Side-chain recognition between a minibinder and glutaredoxin

The target is glutaredoxin from Nitrosopumilales.

Target sequence: MEKIIVFVVPAVNGHLKIIQSNLKMNHKIEILTTPSCGNCKVVEAMLDEMNIKYTVIDVTEKPEYLEKYPIFTAPGVVIDDKLVFTGIPKKHELLEKLSA

Starting binder sequence: SSSVNNAAQMIFFALMRGGARGAQEVIDFLRRNFSPRELREARELIEFLEAYRDGRVSRKPRETYLRLRSFFQRNPEIARLVYERMRNQ

All structures and binding outcomes here are computed predictions, untested by experiment.

The first binder mutant combines p.Pro61Met and p.Tyr65Trp in helix 4. Pro61 rests against target Thr60 and Pro63, while Tyr65 lies on target Thr34, Pro35 and Thr60, hydrogen bonding to Thr34 and the Pro35 backbone. Carrying both mutations, the binder is predicted to attach much less firmly, so the starting design remains the baseline. Met61 shifts to target Pro63 and Leu66, and Trp65 keeps the packing without the hydrogen bonds. The larger side chains may fit poorly.

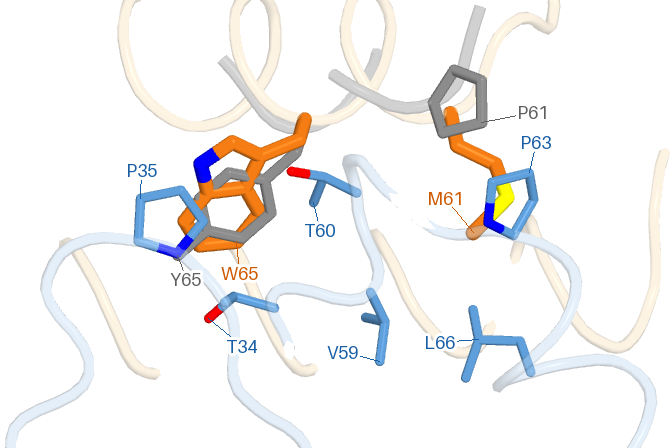
Binder mutations p.Pro61Met and p.Tyr65Trp near target Thr34, Pro35, Thr60 and Pro63, with old side chains gray, new ones orange and target residues blue. Dashes in these pictures mark polar contacts in a single prediction; the text goes by what most predictions agree on, which may be fewer bonds.

Next, p.Met10Tyr changes a helix 1 residue with no steady partner, and p.Tyr65Phe removes the hydroxyl bonded to target Thr34 and Pro35. Introducing them raises predicted affinity, and both enter the baseline. Tyr10 only grazes target Phe72, while Phe65 retains the ring's packing. The hydroxyl seems dispensable, perhaps because its bonds barely repay the cost of shedding water.

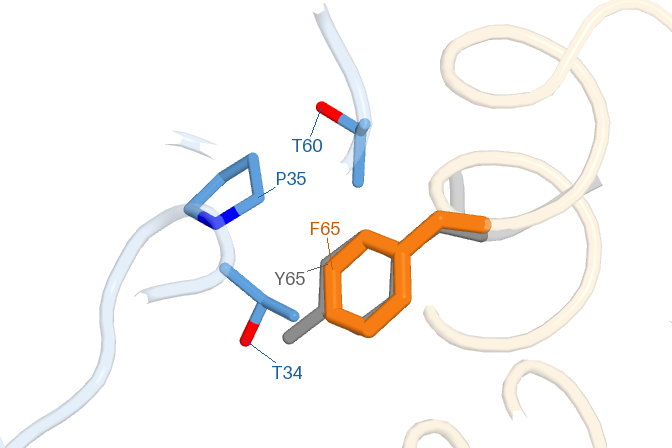
Binder p.Tyr65Phe beside target Thr34, Pro35 and Thr60.

In helix 4, p.Arg62Ile replaces an arginine that contacts target Thr60 and forms salt bridges with Asp58 and Glu61, and p.Arg69Asp replaces one hydrogen bonded to target Ser36. The pair is expected to leave binding about intact and is not retained. Ile62 keeps only the Thr60 packing, and Asp69 has no lasting contact. A new hydrogen bond from binder Asn5 to the target Pro35 backbone may partly compensate.

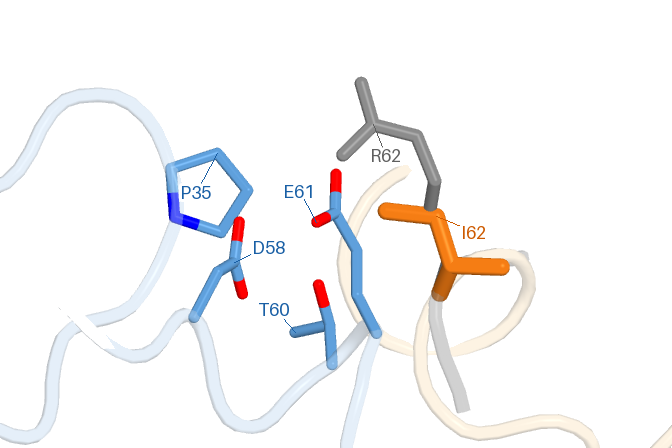
Binder p.Arg62Ile beside target Asp58, Thr60 and Glu61.

Mutation p.Arg17Tyr alters a helix 1 residue lying against target Phe72, while p.Ser70Asp alters an unengaged helix 4 position. The predicted result is a gain over the baseline, and both are kept. Tyr17 spreads across target Leu66, Pro70, Ile71 and Phe72 and hydrogen bonds to the Ile71 backbone, while Asp70 stays unengaged. A ring with a polar tip plausibly suits this nonpolar patch and its accessible backbone, though neither mutation is tested alone.

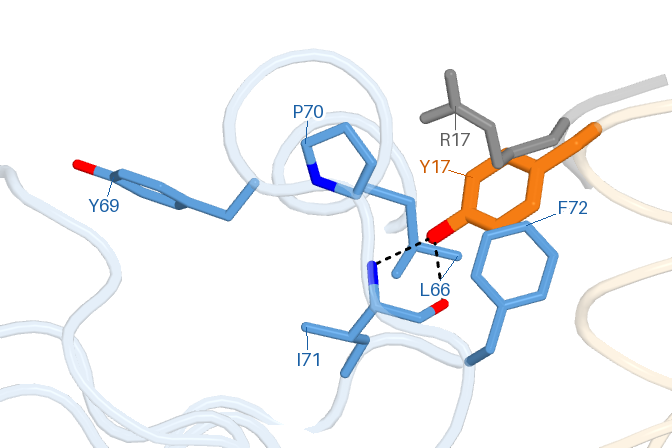
Binder p.Arg17Tyr beside target Leu66, Pro70, Ile71 and Phe72.

In helix 1, p.Tyr10Met changes a residue now without steady contact, and p.Phe12Leu replaces a ring resting on target Thr60. Together they make predicted binding weaker and are discarded. Met10 reaches target Thr73, but Leu12 scarcely meets Thr60, and binder Tyr17 loses its packing against target Ile71 and Phe72. Leucine may lack the necessary reach.

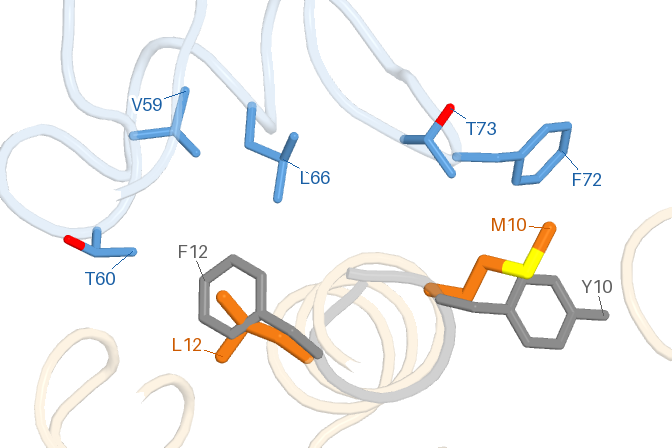
Binder p.Tyr10Met and p.Phe12Leu near target Thr60, Phe72 and Thr73.

The same unengaged tyrosine and Thr60-facing ring then receive p.Tyr10Thr and p.Phe12His. Modelled target engagement is greatly reduced, and the baseline stands. Thr10 finds no partner, and His12 only brushes target Thr60, suggesting that a smaller, more polar ring substitutes poorly for phenylalanine.

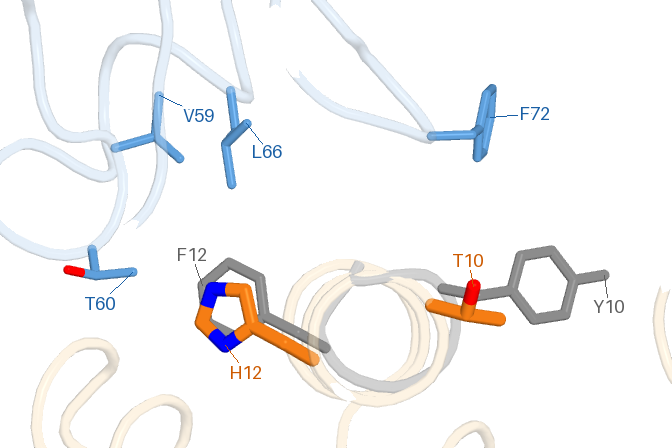
Binder p.Tyr10Thr and p.Phe12His near target Thr60, Leu66 and Phe72.

Mutations p.Phe13Val and p.Tyr17Trp change the helix 1 rings that share target Leu66, Ile71 and Phe72, with Phe13 also touching target Thr73. This mutant is predicted to attach far less firmly and is dropped. No reliable bound arrangement emerges, so poor fit from shrinking one side chain and enlarging its neighbor is only a conjecture.

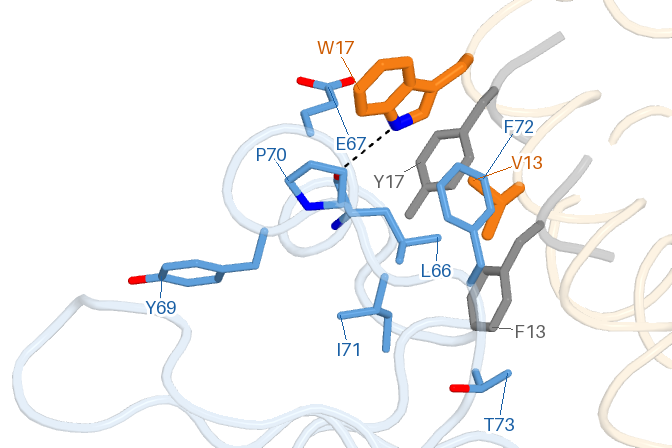
Binder p.Phe13Val and p.Tyr17Trp near target Leu66, Ile71 and Phe72.

The next mutant pairs p.Tyr10Phe, at the unengaged position, with p.Pro61Ser, at the proline against target Thr60 and Pro63. Introducing them keeps predicted affinity about level, and the baseline is unchanged. Phe10 stays out of steady contact, while Ser61 preserves the packing and hydrogen bonds to the target Thr60 backbone. A compact residue apparently suffices here.

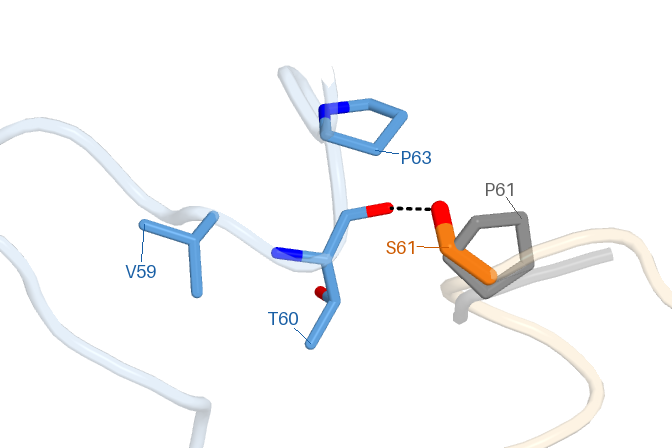
Binder p.Pro61Ser beside target Thr60 and Pro63.

Mutation p.Tyr10Phe recurs with p.Arg62Phe, which replaces the arginine paired with target Asp58 and Glu61. They are expected to lower binding sharply and are not kept. Phe10 remains unengaged, and Phe62 holds target Thr60 without the salt bridges, while binder Gln9 loses its hydrogen bond to target Thr73. Since the Ile62 mutant is tolerated, an awkward ring beside the acidic residues may matter more than lost charge alone.

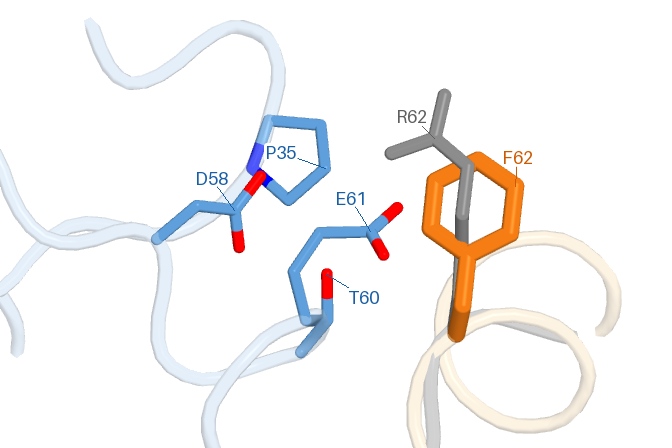
Binder p.Arg62Phe beside target Asp58, Thr60 and Glu61.

In helix 1, p.Gln9Met replaces an amide hydrogen bonded to target Thr34, Thr73 and the Ala74 backbone, while p.Phe65Ile replaces the ring on target Thr34, Pro35 and Thr60. The computed result is a large loss relative to the baseline, which stays. The binder cannot be placed with confidence. Methionine's inability to reproduce those bonds and isoleucine's lack of a flat face could each contribute.

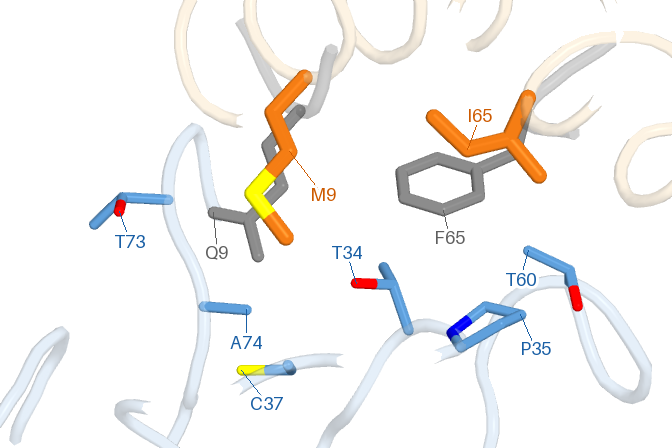
Binder p.Gln9Met and p.Phe65Ile near target Thr34, Pro35, Thr73 and Ala74.

Mutation p.Phe12Met changes the ring on target Thr60, and p.Leu66Pro changes the binder's own Leu66, which touches target Pro35. They make predicted binding much weaker and are set aside. Met12 still meets Thr60, but Pro66 disengages, and binder Arg62 and Arg69 lose their bonds to target Asp58 and Ser36, respectively. Proline, lacking a backbone amide hydrogen, may distort helix 4.

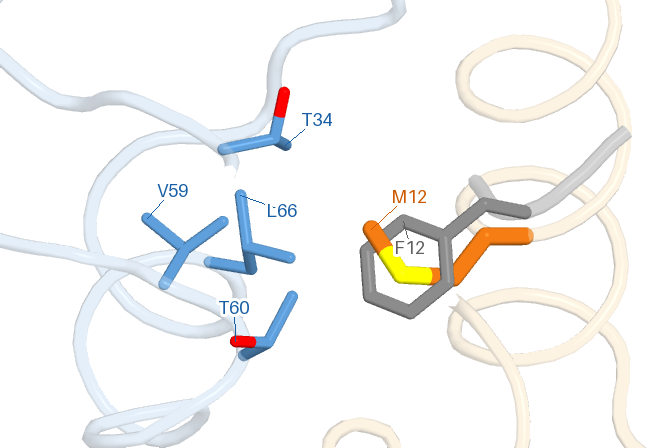
Binder p.Phe12Met beside target Val59, Thr60 and Leu66.

Mutations p.Phe13Trp and p.Phe65Trp enlarge the rings facing the target's Ile71 and Pro35 patches, respectively. Modelled engagement falls far below the baseline, and neither is retained. No dependable complex is available to explain this, although both sites may be too confined for tryptophan.

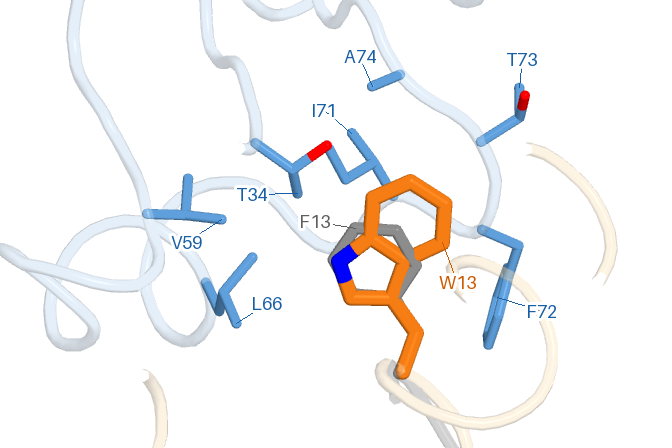
Binder p.Phe13Trp beside target Leu66, Ile71, Phe72 and Thr73.

Next, p.Tyr10Met restores methionine at the unengaged position, and p.Arg69Met removes the hydrogen bond to target Ser36. Carrying both, the binder is predicted to attach more firmly and becomes the baseline. Met10 has no steady partner and Met69 only skims Ser36, but binder Asn5 gains hydrogen bonds to the backbone of target Pro35 and Ser36. Removing the arginine may let helix 1 settle there, though the two mutations' contributions are not separated.

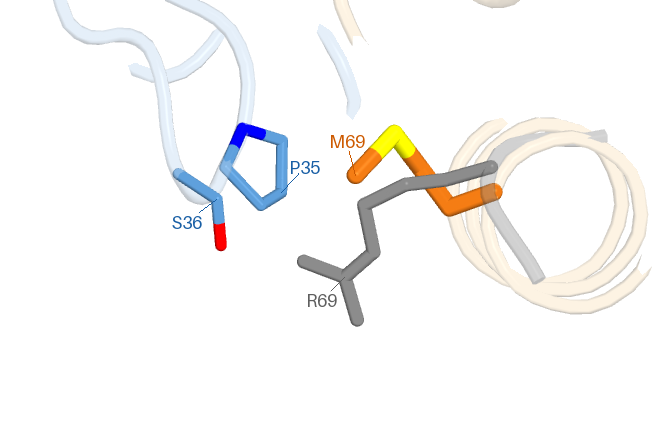
Binder p.Arg69Met beside target Pro35 and Ser36.

Mutation p.Arg62Tyr replaces the arginine now engaging target Thr60 and Glu61, and p.Met69Ala shortens the side chain skimming target Ser36. Introducing them greatly lowers predicted affinity, so the baseline holds. Tyr62 keeps the Thr60 contacts without the salt bridge, and Ala69 has no stable contact. Again, a ring may be unsuitable at binder position 62.

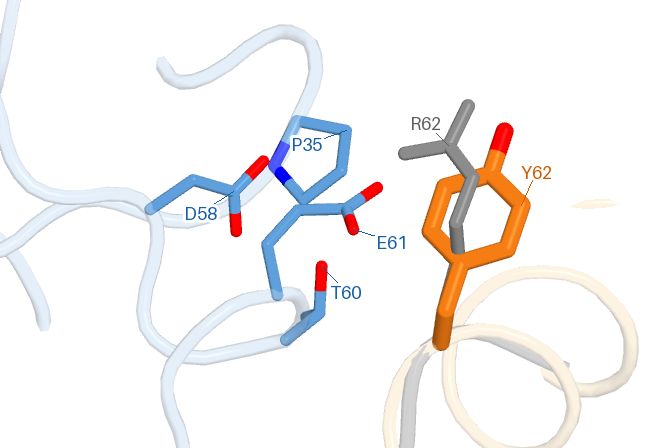
Binder p.Arg62Tyr beside target Asp58, Thr60 and Glu61.

Mutation p.Phe12Val shrinks the residue now on target Thr60 and Leu66, while p.Tyr17Phe removes the hydroxyl from a residue bonded to the backbone of target Leu66 and Ile71. The pair is expected to lower binding and is dropped. Val12 disengages, and Phe17 retains only packing against target Leu66 and Pro70. Both shorter reach and lost polar anchoring probably contribute.

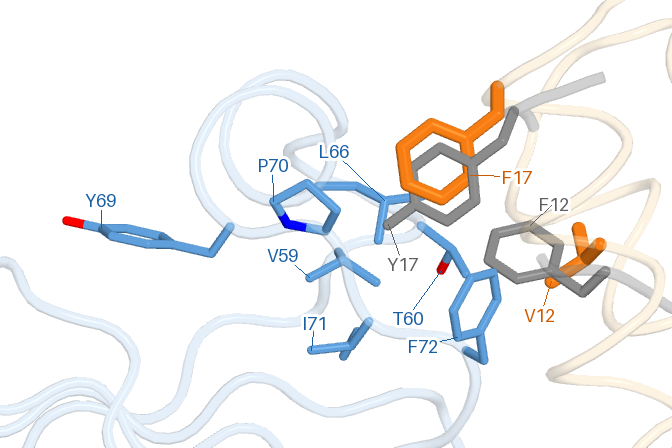
Binder p.Phe12Val and p.Tyr17Phe near target Thr60, Leu66, Pro70 and Ile71.

Mutations p.Tyr17Arg and p.Phe65Tyr restore the starting residues in place of the rings on the target's Ile71 and Pro35 patches. The predicted result is a large loss, and the baseline stands. Arg17 touches only target Pro70 and Phe72, while Tyr65 regains its hydrogen bonds to target Thr34 and Pro35. Those bonds apparently cannot offset the thinner contact at binder position 17.

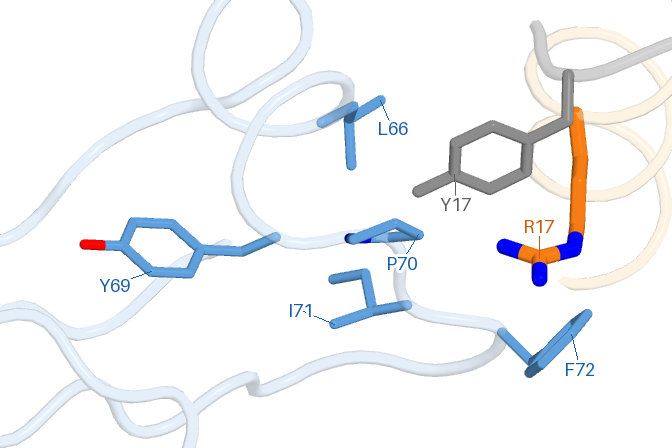
Binder p.Tyr17Arg beside target Leu66, Pro70, Ile71 and Phe72.

In helix 1, p.Met16Ser shortens a side chain lying on target Leu66, while p.Pro61Ile replaces the proline on target Thr60 and Pro63. They make computed binding much weaker and are discarded. Ser16 hardly reaches Leu66, Ile61 keeps only Pro63, and binder Arg62 loses its backbone-to-backbone bond with target Thr60. Reduced nonpolar cover and a displaced helix 4 are both plausible causes.

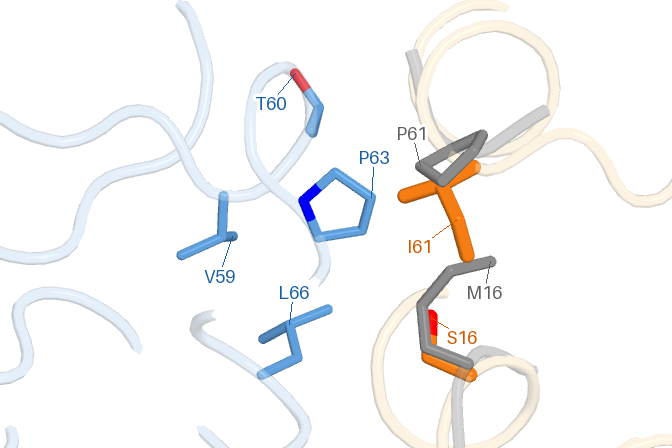
Binder p.Met16Ser and p.Pro61Ile near target Thr60, Pro63 and Leu66.

Mutation p.Arg62Glu reverses the charge paired with target Glu61, and p.Phe65Met replaces the ring on target Thr34, Pro35 and Thr60. Predicted engagement is greatly reduced, and neither is kept. Glu62 lies against target Thr60 and Glu61, bringing like charges together, while Met65 keeps the ring's partners. Repulsion is a likely cause, possibly compounded by methionine's flexibility.

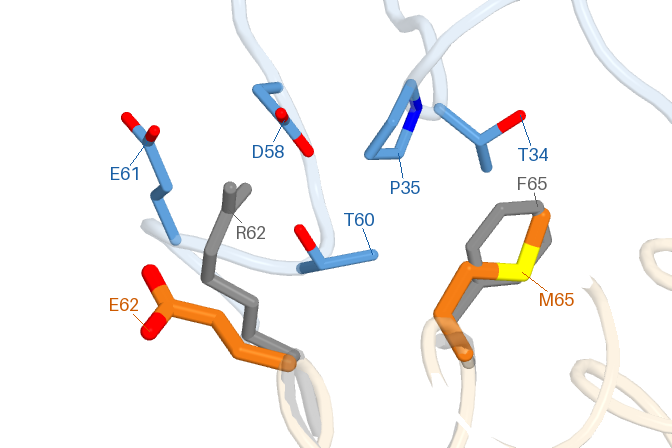
Binder p.Arg62Glu and p.Phe65Met near target Thr34, Pro35, Thr60 and Glu61.

Mutation p.Asn6Gln lengthens a helix 1 residue grazing target Asn39, and p.Phe65Asn puts an amide in place of the ring on target Thr34, Pro35 and Thr60. This mutant is predicted to attach far less firmly and is not retained. Gln6 only brushes target Asn39 and Thr73, and Asn65 keeps Thr60 alone, probably being too small and polar to cover the patch.

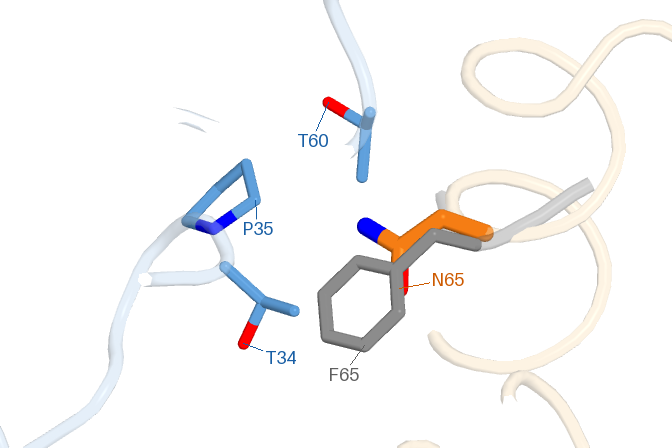
Binder p.Phe65Asn beside target Thr34, Pro35 and Thr60.

The best design overall carries p.Arg17Tyr, p.Tyr65Phe, p.Arg69Met and p.Ser70Asp, with position 10 back at methionine. Its interface is confidently modelled, and its predicted binding is far better than the starting design's.

Final binder sequence: SSSVNNAAQMIFFALMYGGARGAQEVIDFLRRNFSPRELREARELIEFLEAYRDGRVSRKPRETFLRLMDFFQRNPEIARLVYERMRNQ

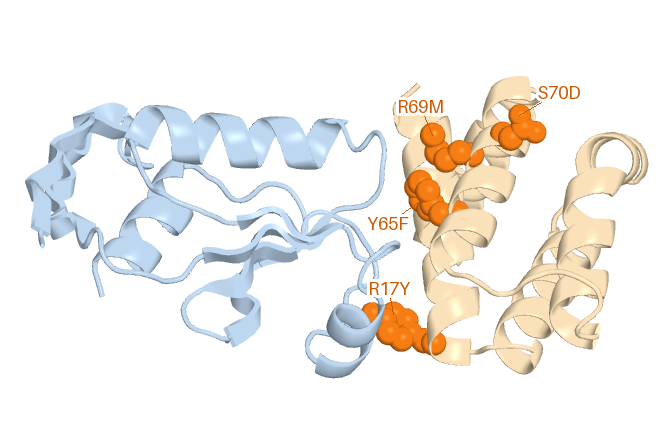
The whole final complex, with the target pale blue, the binder pale orange and side chains that differ from the start as orange spheres.

Against this target, the predictions favor a helix 1 that covers the surface around target Thr60, Leu66, Ile71 and Phe72 with binder Phe12, Phe13, Met16 and Tyr17, the tyrosine also bonding to target backbone. The amides of binder Asn5 and Gln9 supply further hydrogen bonds. On helix 4, they favor a compact residue at 61, arginine at 62 beside target Glu61, and phenylalanine at 65 over target Thr34, Pro35 and Thr60. Binder positions 10 and 69 appear more permissive. Because the mutations come in pairs, individual effects remain inferences, but the predictions argue against shrinking the helix 1 nonpolar residues, tryptophan at 13, 17 or 65, an aromatic or acidic residue at 62, losing the ring at 65, and proline at binder position 66.